# Fitting a nanobody to a RES domain-containing protein

A surface that sets aromatic and aliphatic side chains beside arginines poses a double problem: a binder must cover the nonpolar groups while supplying partners for any polar groups it hides from water. The site considered here, on a RES domain-containing protein from Opitutae, was such a surface, and the binder was a 118-residue nanobody. All structures and binding effects described below came from computation, and none was measured in an experiment.

Target sequence, possibly one domain of the protein: MNFRLDYNRSAFAIFEVTFFGGLTPTWREESGFPAIYATEQEAQIEIAEMLILQLGQFIAGEREFDDAQSISDFILPVKVWSDGSIETERGRRFGAEPW

Starting nanobody, numbered sequentially rather than by an antibody scheme: EVQLVESGGGLVQPGGSLRLSCAASDYLSSIDIIGWYRQAPGKGREFVAAIRNSGSTDYADSVKGRFTISRDNSKNTVYLQMNSLRAEDTAVYYCAAIIYKDEGTFYWGQGTQVTVSS

Here is the predicted structure of the unmutated complex.
Amino acid sequence: MNFRLDYNRSAFAIFEVTFFGGLTPTWREESGFPAIYATEQEAQIEIAEMLILQLGQFIAGEREFDDAQSISDFILPVKVWSDGSIETERGRRFGAEPW
Amino acid sequence: EVQLVESGGGLVQPGGSLRLSCAASDYLSSIDIIGWYRQAPGKGREFVAAIRNSGSTDYADSVKGRFTISRDNSKNTVYLQMNSLRAEDTAVYYCAAIIYKDEGTFYWGQGTQVTVSS
Repeated sequence: MNFRLDYNRSAFAIFEVTFFGGLTPTWREESGFPAIYATEQEAQIEIAEMLILQLGQFIAGEREFDDAQSISDFILPVKVWSDGSIETERGRRFGAEPW
Repeated sequence: EVQLVESGGGLVQPGGSLRLSCAASDYLSSIDIIGWYRQAPGKGREFVAAIRNSGSTDYADSVKGRFTISRDNSKNTVYLQMNSLRAEDTAVYYCAAIIYKDEGTFYWGQGTQVTVSS
């Protein structure tokens, strides 16, 4: 009777597109599963903090200006399964990364 | 769906130049990343260059300093200027579009042949 419907919850995750391999989560927890965010705003804050860090590196002379202004990461809504894997609206699943 | 049409390929001598064009069926502003990939006979498709909607660019190490990607939003066209061509640049060159809201799906053109031979 309990076929996983009780474990499927809504969240958000941050992704990047690799030029060779398609869609991949940008951040993972120590467990290897993708980092998830309860709200879109929480994920947006993470991206904003990354941009602030990159701009700070430019100011410190550690990063080029154009690179510091670039964010290619983006947010998708996901469903979270009981094992910690996530699934996009189009059914792409991401589990723990092989170590 | 985004449709992409490449043109500008051909036969060129080593050290020569070619300019590839990629015309998009949608506004370039609706495409998050557009770029060029190439595939030599018997090999996998490899990254060459990309330009983001922001204007920032990326290049494979093997083409840095020789190839330049650019875009003209008014013509919905992306260009690859290829200079100092070498025999190892011989490949079919594909234009690709990447749209984040389509979960980063790649949309490919038909390809254009570039042959560098004396």

The target's Phe19 and Phe20 lay in a loop. Phe19 was surrounded by the nanobody's Ile33 in CDR1, Ala50 and Asp58 in CDR2, and framework residues Tyr37 and Phe47. CDR3 covered the target's strand residues Val17, Phe74 and Leu76 and formed hydrogen bonds with Thr88, Arg90 and Arg92.

Each variant was compared with its parent, the best design up to that point. Below, substituted positions belong to the nanobody, and the residues they contact belong to the target.

## D58Y/I98R

Asp58 in CDR2 rested against Phe19, and Ile98 in CDR3 against Val17. Replacing them with tyrosine and arginine was predicted to diminish binding, and the parent was kept. No reliable pose emerged. A long, charged arginine may have suited the nonpolar valine poorly, although the tyrosine could also have been responsible.

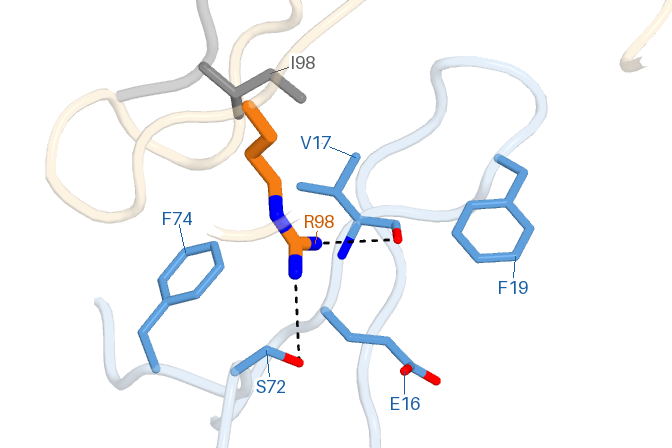
I98R near Val17, Phe19 and Phe74, with the old side chain gray, the new one orange and target residues blue. Throughout, dashed lines are the polar contacts of just the one model drawn; the text counts only contacts that most of the models share.

## I98P/E103Y

Ile98 touched Val17. Glu103, also in CDR3, lay against Leu76, Thr88 and Arg90 and hydrogen-bonded to Thr88, the backbone of Glu89 and Arg90, and, through its own backbone, Arg92. The pair left predicted binding about the same and was not adopted.

The nanobody shifted, with Pro98 meeting Val17 and Gly21, and Tyr103 meeting Leu23 and Arg90. The glutamate's hydrogen bonds disappeared, but the nanobody's Ser29 reached Asp66 and its Asp32 bonded to Ser72. New contacts apparently offset the lost ones.

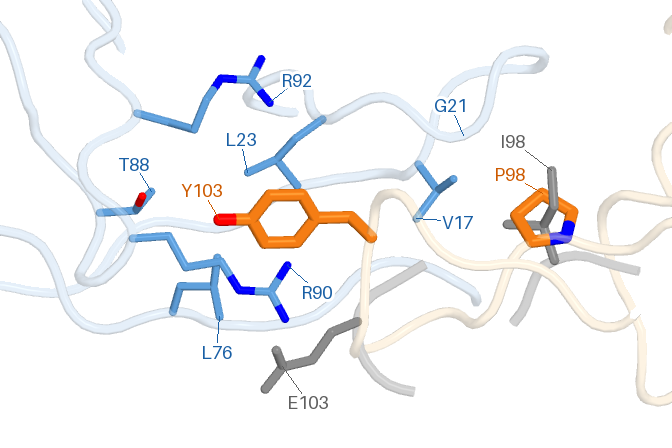
E103Y and I98P among Val17, Gly21, Leu23, Thr88 and Arg90, with the old binder laid onto the new pose.

## S56D/I98Y

Ser56 in CDR2 only grazed Ser70, while Ile98 contacted Val17. This variant was computed to be unfavorable and was set aside. Its placement on the target was uncertain, perhaps because a tyrosine ring crowded position 98 or because the added charge at 56 was unwelcome.

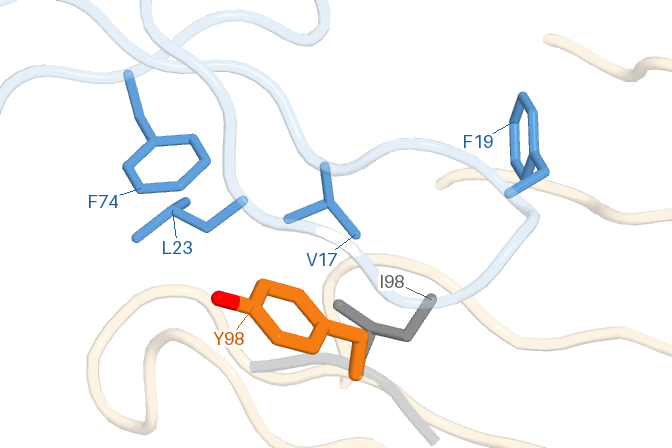
I98Y beside Val17, Phe19, Leu23 and Phe74.

## A50V/I98L

Ala50 in CDR2 sat against Phe19, and Ile98 against Val17. Although both substitutions preserved nonpolar character, together they were predicted to diminish binding, so the parent stayed. The model found no dependable arrangement. Shape may have mattered, since valine takes more room than alanine and leucine branches differently from isoleucine.

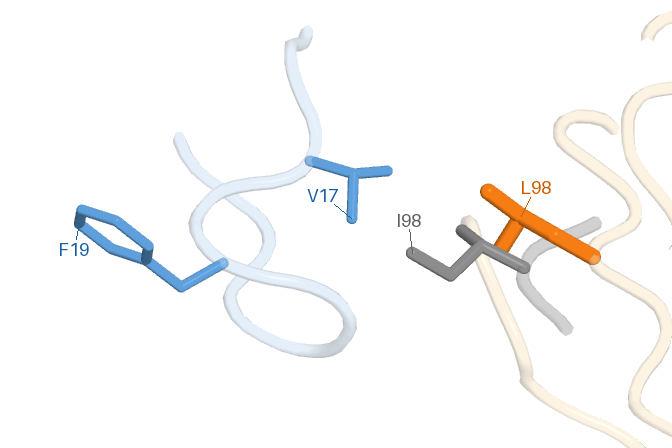
I98L next to Val17 and Phe19.

## Y100L/F106L

In CDR3, Tyr100 covered Val17 and Phe74 and hydrogen-bonded to the Ser72 backbone, whereas Phe106 merely brushed Val17, Thr18 and Phe19. The two leucines were predicted to boost binding, and this variant became the parent.

Leu100 kept the nonpolar contacts without the hydrogen bond, and Leu106 settled against Phe20. The nanobody's Tyr37 also gained Phe20, and its Ile98 gained Phe19. A smaller residue at 106 may have let the phenylalanine loop nest more closely.

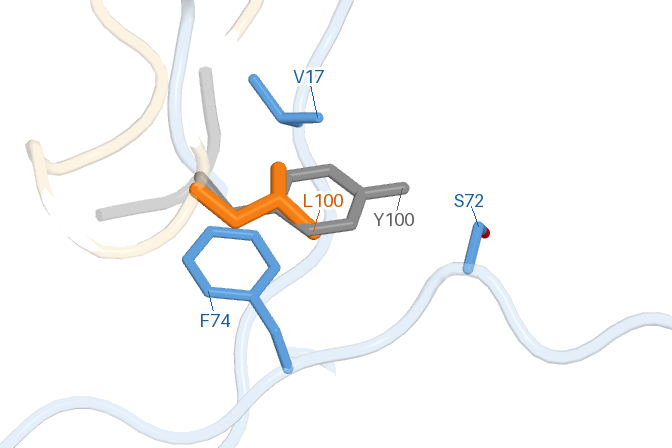
Y100L with Val17, Ser72 and Phe74.

## L100R/L106I

Leu100 lay on Val17 and Phe74, and Leu106 on Phe20. The change to arginine and isoleucine was computed to be unfavorable and was dropped. Arg100 bonded to the Ser72 backbone and touched Phe74 but lost Val17, while Ile106 met Gly21 instead of Phe20. The nanobody's Tyr37 also lost Phe20, and its Thr105 lost a bond to Arg90. These losses seemed to outweigh the gains, which included wider contact by the nanobody's Ile33.

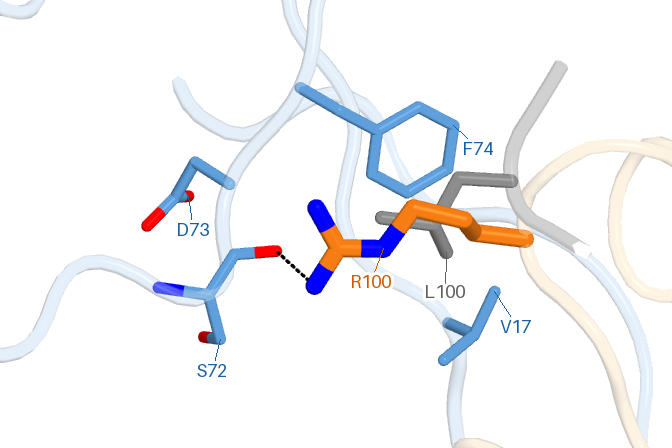
L100R near Val17, Ser72, Asp73 and Phe74.

## R52M/L106I

In the parent, Arg52 of CDR2 leaned on Phe19, and Leu106 on Phe20. This pair was predicted to diminish binding greatly and was discarded. No credible complex was obtained. Ile106 had allowed a pose in the preceding variant, so suspicion fell on removing the arginine, whose flat, cationic tip can interact well with an aromatic ring.

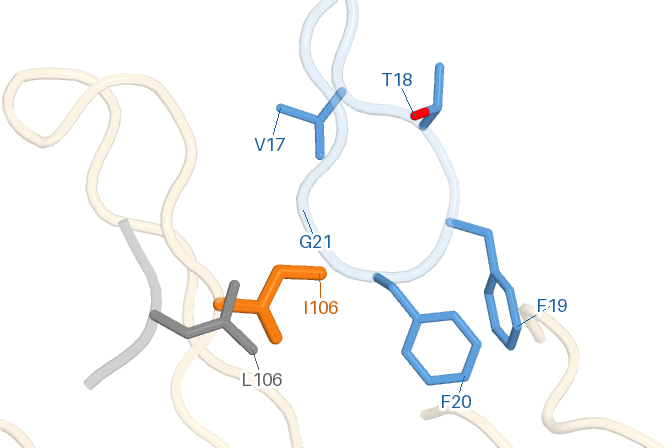
L106I alongside Val17, Phe19, Phe20 and Gly21.

## L100I/D102E

Leu100 contacted Val17 and Phe74, and Asp102 in CDR3 formed a salt bridge with Arg90. These chemically conservative substitutions were computed to be strongly unfavorable, leaving the parent in place. The nanobody could not be positioned with confidence. Altered branching or a longer acid might have disturbed CDR3, but the contacts offered no explanation.

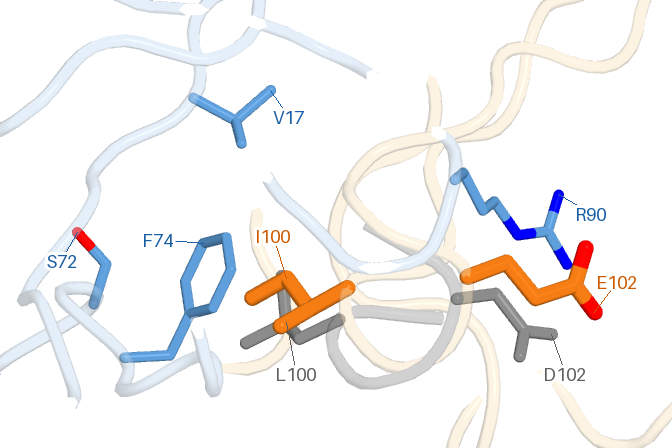
L100I and D102E with Val17, Phe74 and Arg90.

## L100T/G104V

Leu100 covered Val17 and Phe74, while Gly104 in CDR3 scarcely reached Val17 and Gly21. Threonine and valine here were predicted to diminish binding and were not retained.

Thr100 kept both partners, and Val104 pressed against Val17 and Gly21 and made a backbone hydrogen bond to Arg90. However, the nanobody's Asp102 lost its salt bridge, its Glu103 lost the Glu89 bond, and its Tyr37 lost packing against Phe19. Giving up a flexible glycine may have distorted the loop.

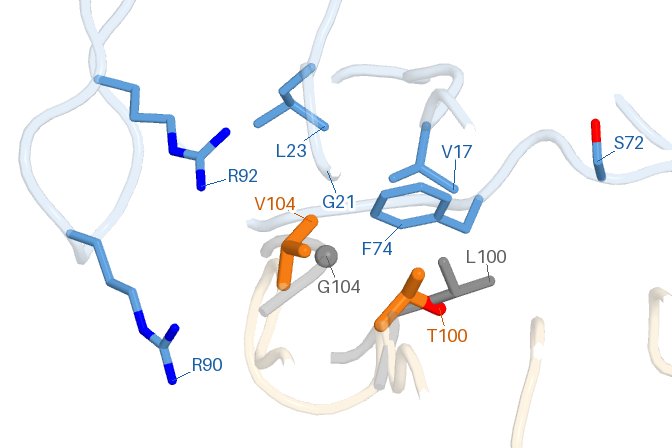
G104V and L100T near Val17, Gly21, Phe74 and Arg90.

## R52L/T105E

Arg52 lay against Phe19, and Thr105 in CDR3 hydrogen-bonded to Arg90. The variant was computed to be highly unfavorable and was rejected. An acid near the target's arginines might seem complementary, yet no trustworthy pose resulted. Either glutamate fitted poorly or the loss of Arg52 overwhelmed any benefit.

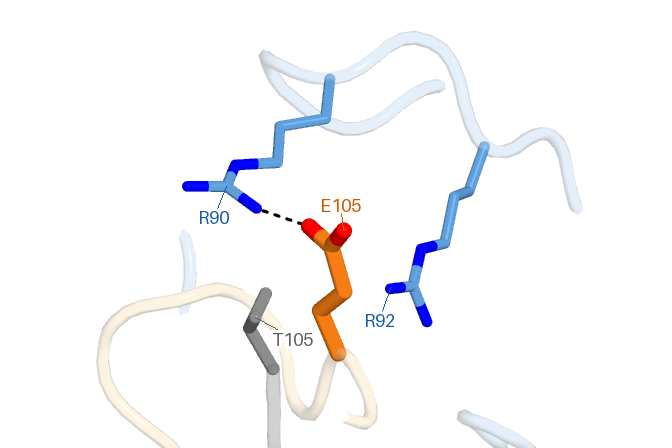
T105E beside Arg90 and Arg92.

## R52L/K101S

Arg52 contacted Phe19, whereas Lys101 in CDR3 had only a glancing contact with Leu76. Predicted binding was sharply diminished, and the parent stood. The binding geometry was again unresolved. Because the lysine made so little contact, R52L was the likelier cause, suggesting that a nonpolar chain could not replace arginine beside this ring.

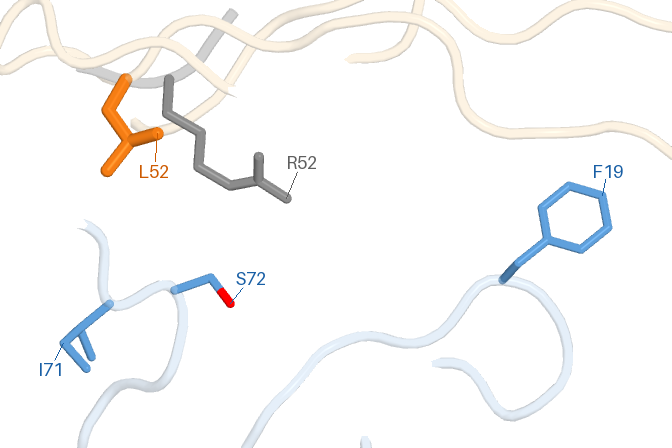
R52L near Phe19, Ile71 and Ser72.

## R52S/E103R

Arg52 touched Phe19. Glu103 held its contacts from Leu76 to Arg92, which in this parent included a salt bridge with Arg92. The pair was predicted to diminish binding severely and was not kept. No convincing pose remained. Serine probably offered Phe19 too little surface, and charge reversal at 103 would have brought arginine close to arginine.

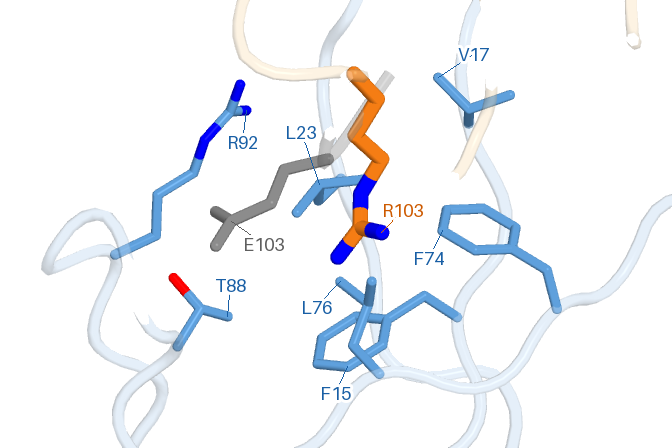
E103R near Leu76, Thr88 and Arg92, with the variant laid onto the earlier design's pose.

## D58H/L100Y

Asp58 bordered Phe19, and Leu100 rested on Val17 and Phe74. Introducing histidine and restoring tyrosine was computed to be favorable, and both were carried into a new parent.

His58 stayed against Phe19, which the nanobody's Ile33 now also touched. Tyr100 covered Val17 and Phe74 and recovered the Ser72 backbone bond. An imidazole ring plausibly suited phenylalanine better than a carboxylate did, while tyrosine combined packing with hydrogen bonding. Their shares of the gain could not be separated.

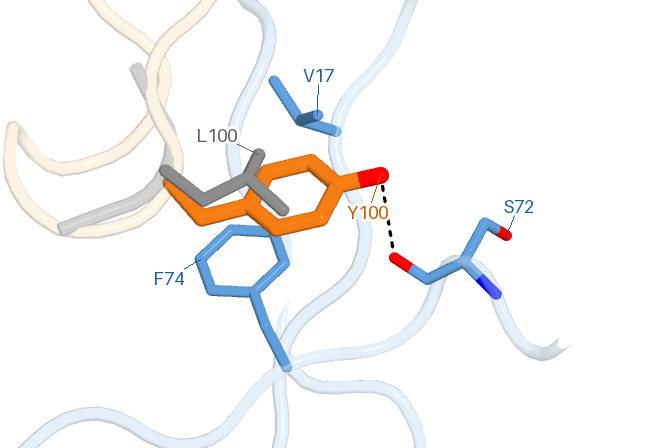
L100Y with Val17, Ser72 and Phe74.

## Y100L/L106M

Tyr100 engaged Val17, Phe74 and the Ser72 backbone, and Leu106 touched Phe20. These substitutions were predicted to diminish binding, so the parent was retained. Leu100 kept the packing but forfeited the hydrogen bond, and Met106 contacted Phe20 and Gly21. The missing bond or methionine's flexibility could have been the cost. The result hinted that the earlier gain from Y100L/F106L had come from position 106.

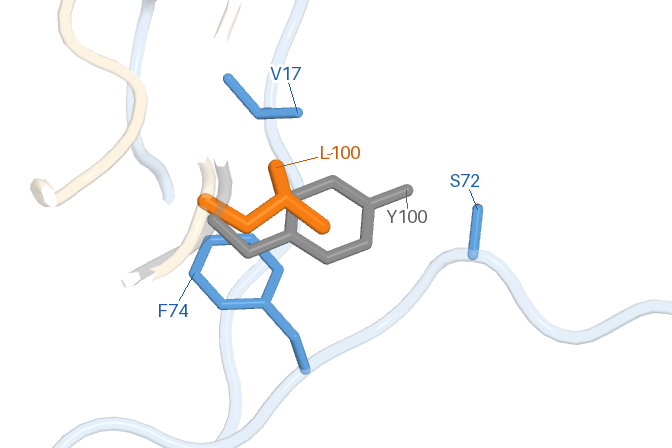
Y100L against Val17, Ser72 and Phe74.

## E103L/L106N

Glu103 anchored the polar network around Thr88, Arg90 and Arg92, while Leu106 lay on Phe20. Exchanging them for leucine and asparagine was computed to be very unfavorable, and neither was adopted. The model gave no secure placement. Leucine could not reproduce the carboxylate's bonds, and asparagine presumably made a poor neighbor for a phenyl ring.

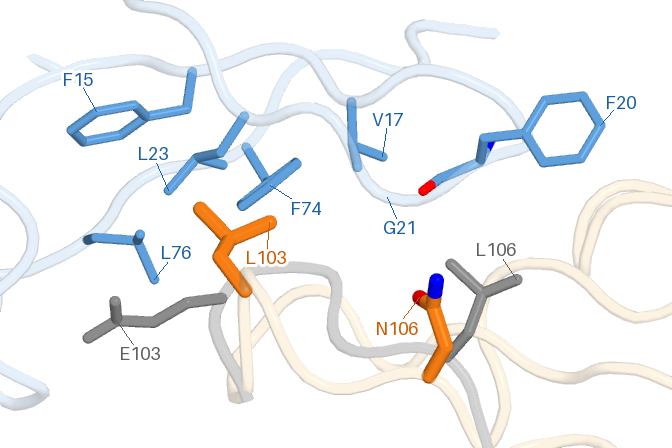
E103L and L106N near Phe20, Gly21, Leu23 and Leu76, with the variant laid onto the earlier design's pose.

## D102E/Y107E

Asp102 met Arg90 through packing, a salt bridge and a backbone hydrogen bond, while Tyr107 in CDR3 only skimmed it. The two glutamates were computed to be roughly neutral, and the parent remained.

Glu102 kept the packing and salt bridge but not the backbone bond, and Glu107 made no lasting contact. Either acid could apparently pair with Arg90. This made Ile100 the likelier problem in L100I/D102E, although the parents differed.

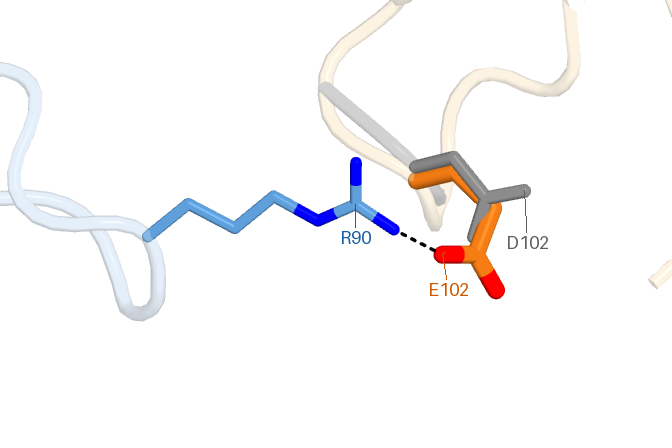
D102E beside Arg90.

## The resulting design and its site

The best design came from the D58H/L100Y variant. With tyrosine restored at 100, it differed from the start only by D58H/F106L. Together these were predicted to boost binding greatly, though the modelled interface was only moderately confident.

Final nanobody: EVQLVESGGGLVQPGGSLRLSCAASDYLSSIDIIGWYRQAPGKGREFVAAIRNSGSTHYADSVKGRFTISRDNSKNTVYLQMNSLRAEDTAVYYCAAIIYKDEGTLYWGQGTQVTVSS

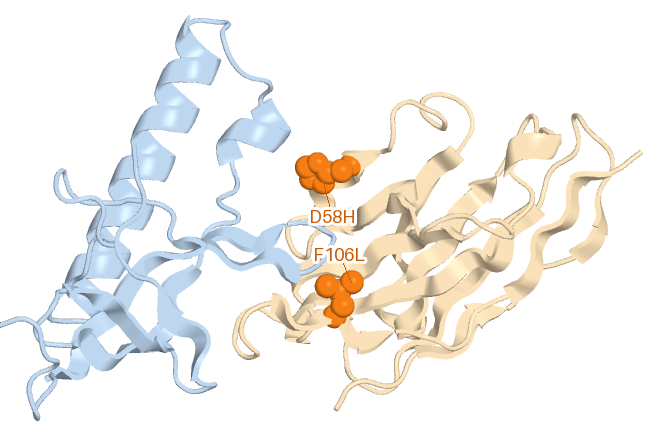
The final complex, with the target pale blue, the binder pale orange and side chains that differ from the start as orange spheres.

The predictions favored a close enclosure for the target's Phe19, built from the nanobody's Ile33, Tyr37, Phe47, Ala50, Arg52, His58 and Ile98, with Tyr37 also bonding to its backbone. Leucine at 106 suited the neighboring Phe20. Tyrosine at 100 covered Val17 and Phe74 while reaching the Ser72 backbone. Opposite Thr88, Arg90 and Arg92, the favored arrangement was an acid at 102, glutamate at 103 and threonine at 105.

The predictions argued against replacing Arg52, adding bulk at 98 or 104, placing a polar residue at 106, or putting a cationic or aliphatic side chain at 103. Because substitutions always came in pairs, these preferences remained inferences. Overall, the models favored closely fitted packing around the target's phenylalanines and well-placed acids beside its arginines.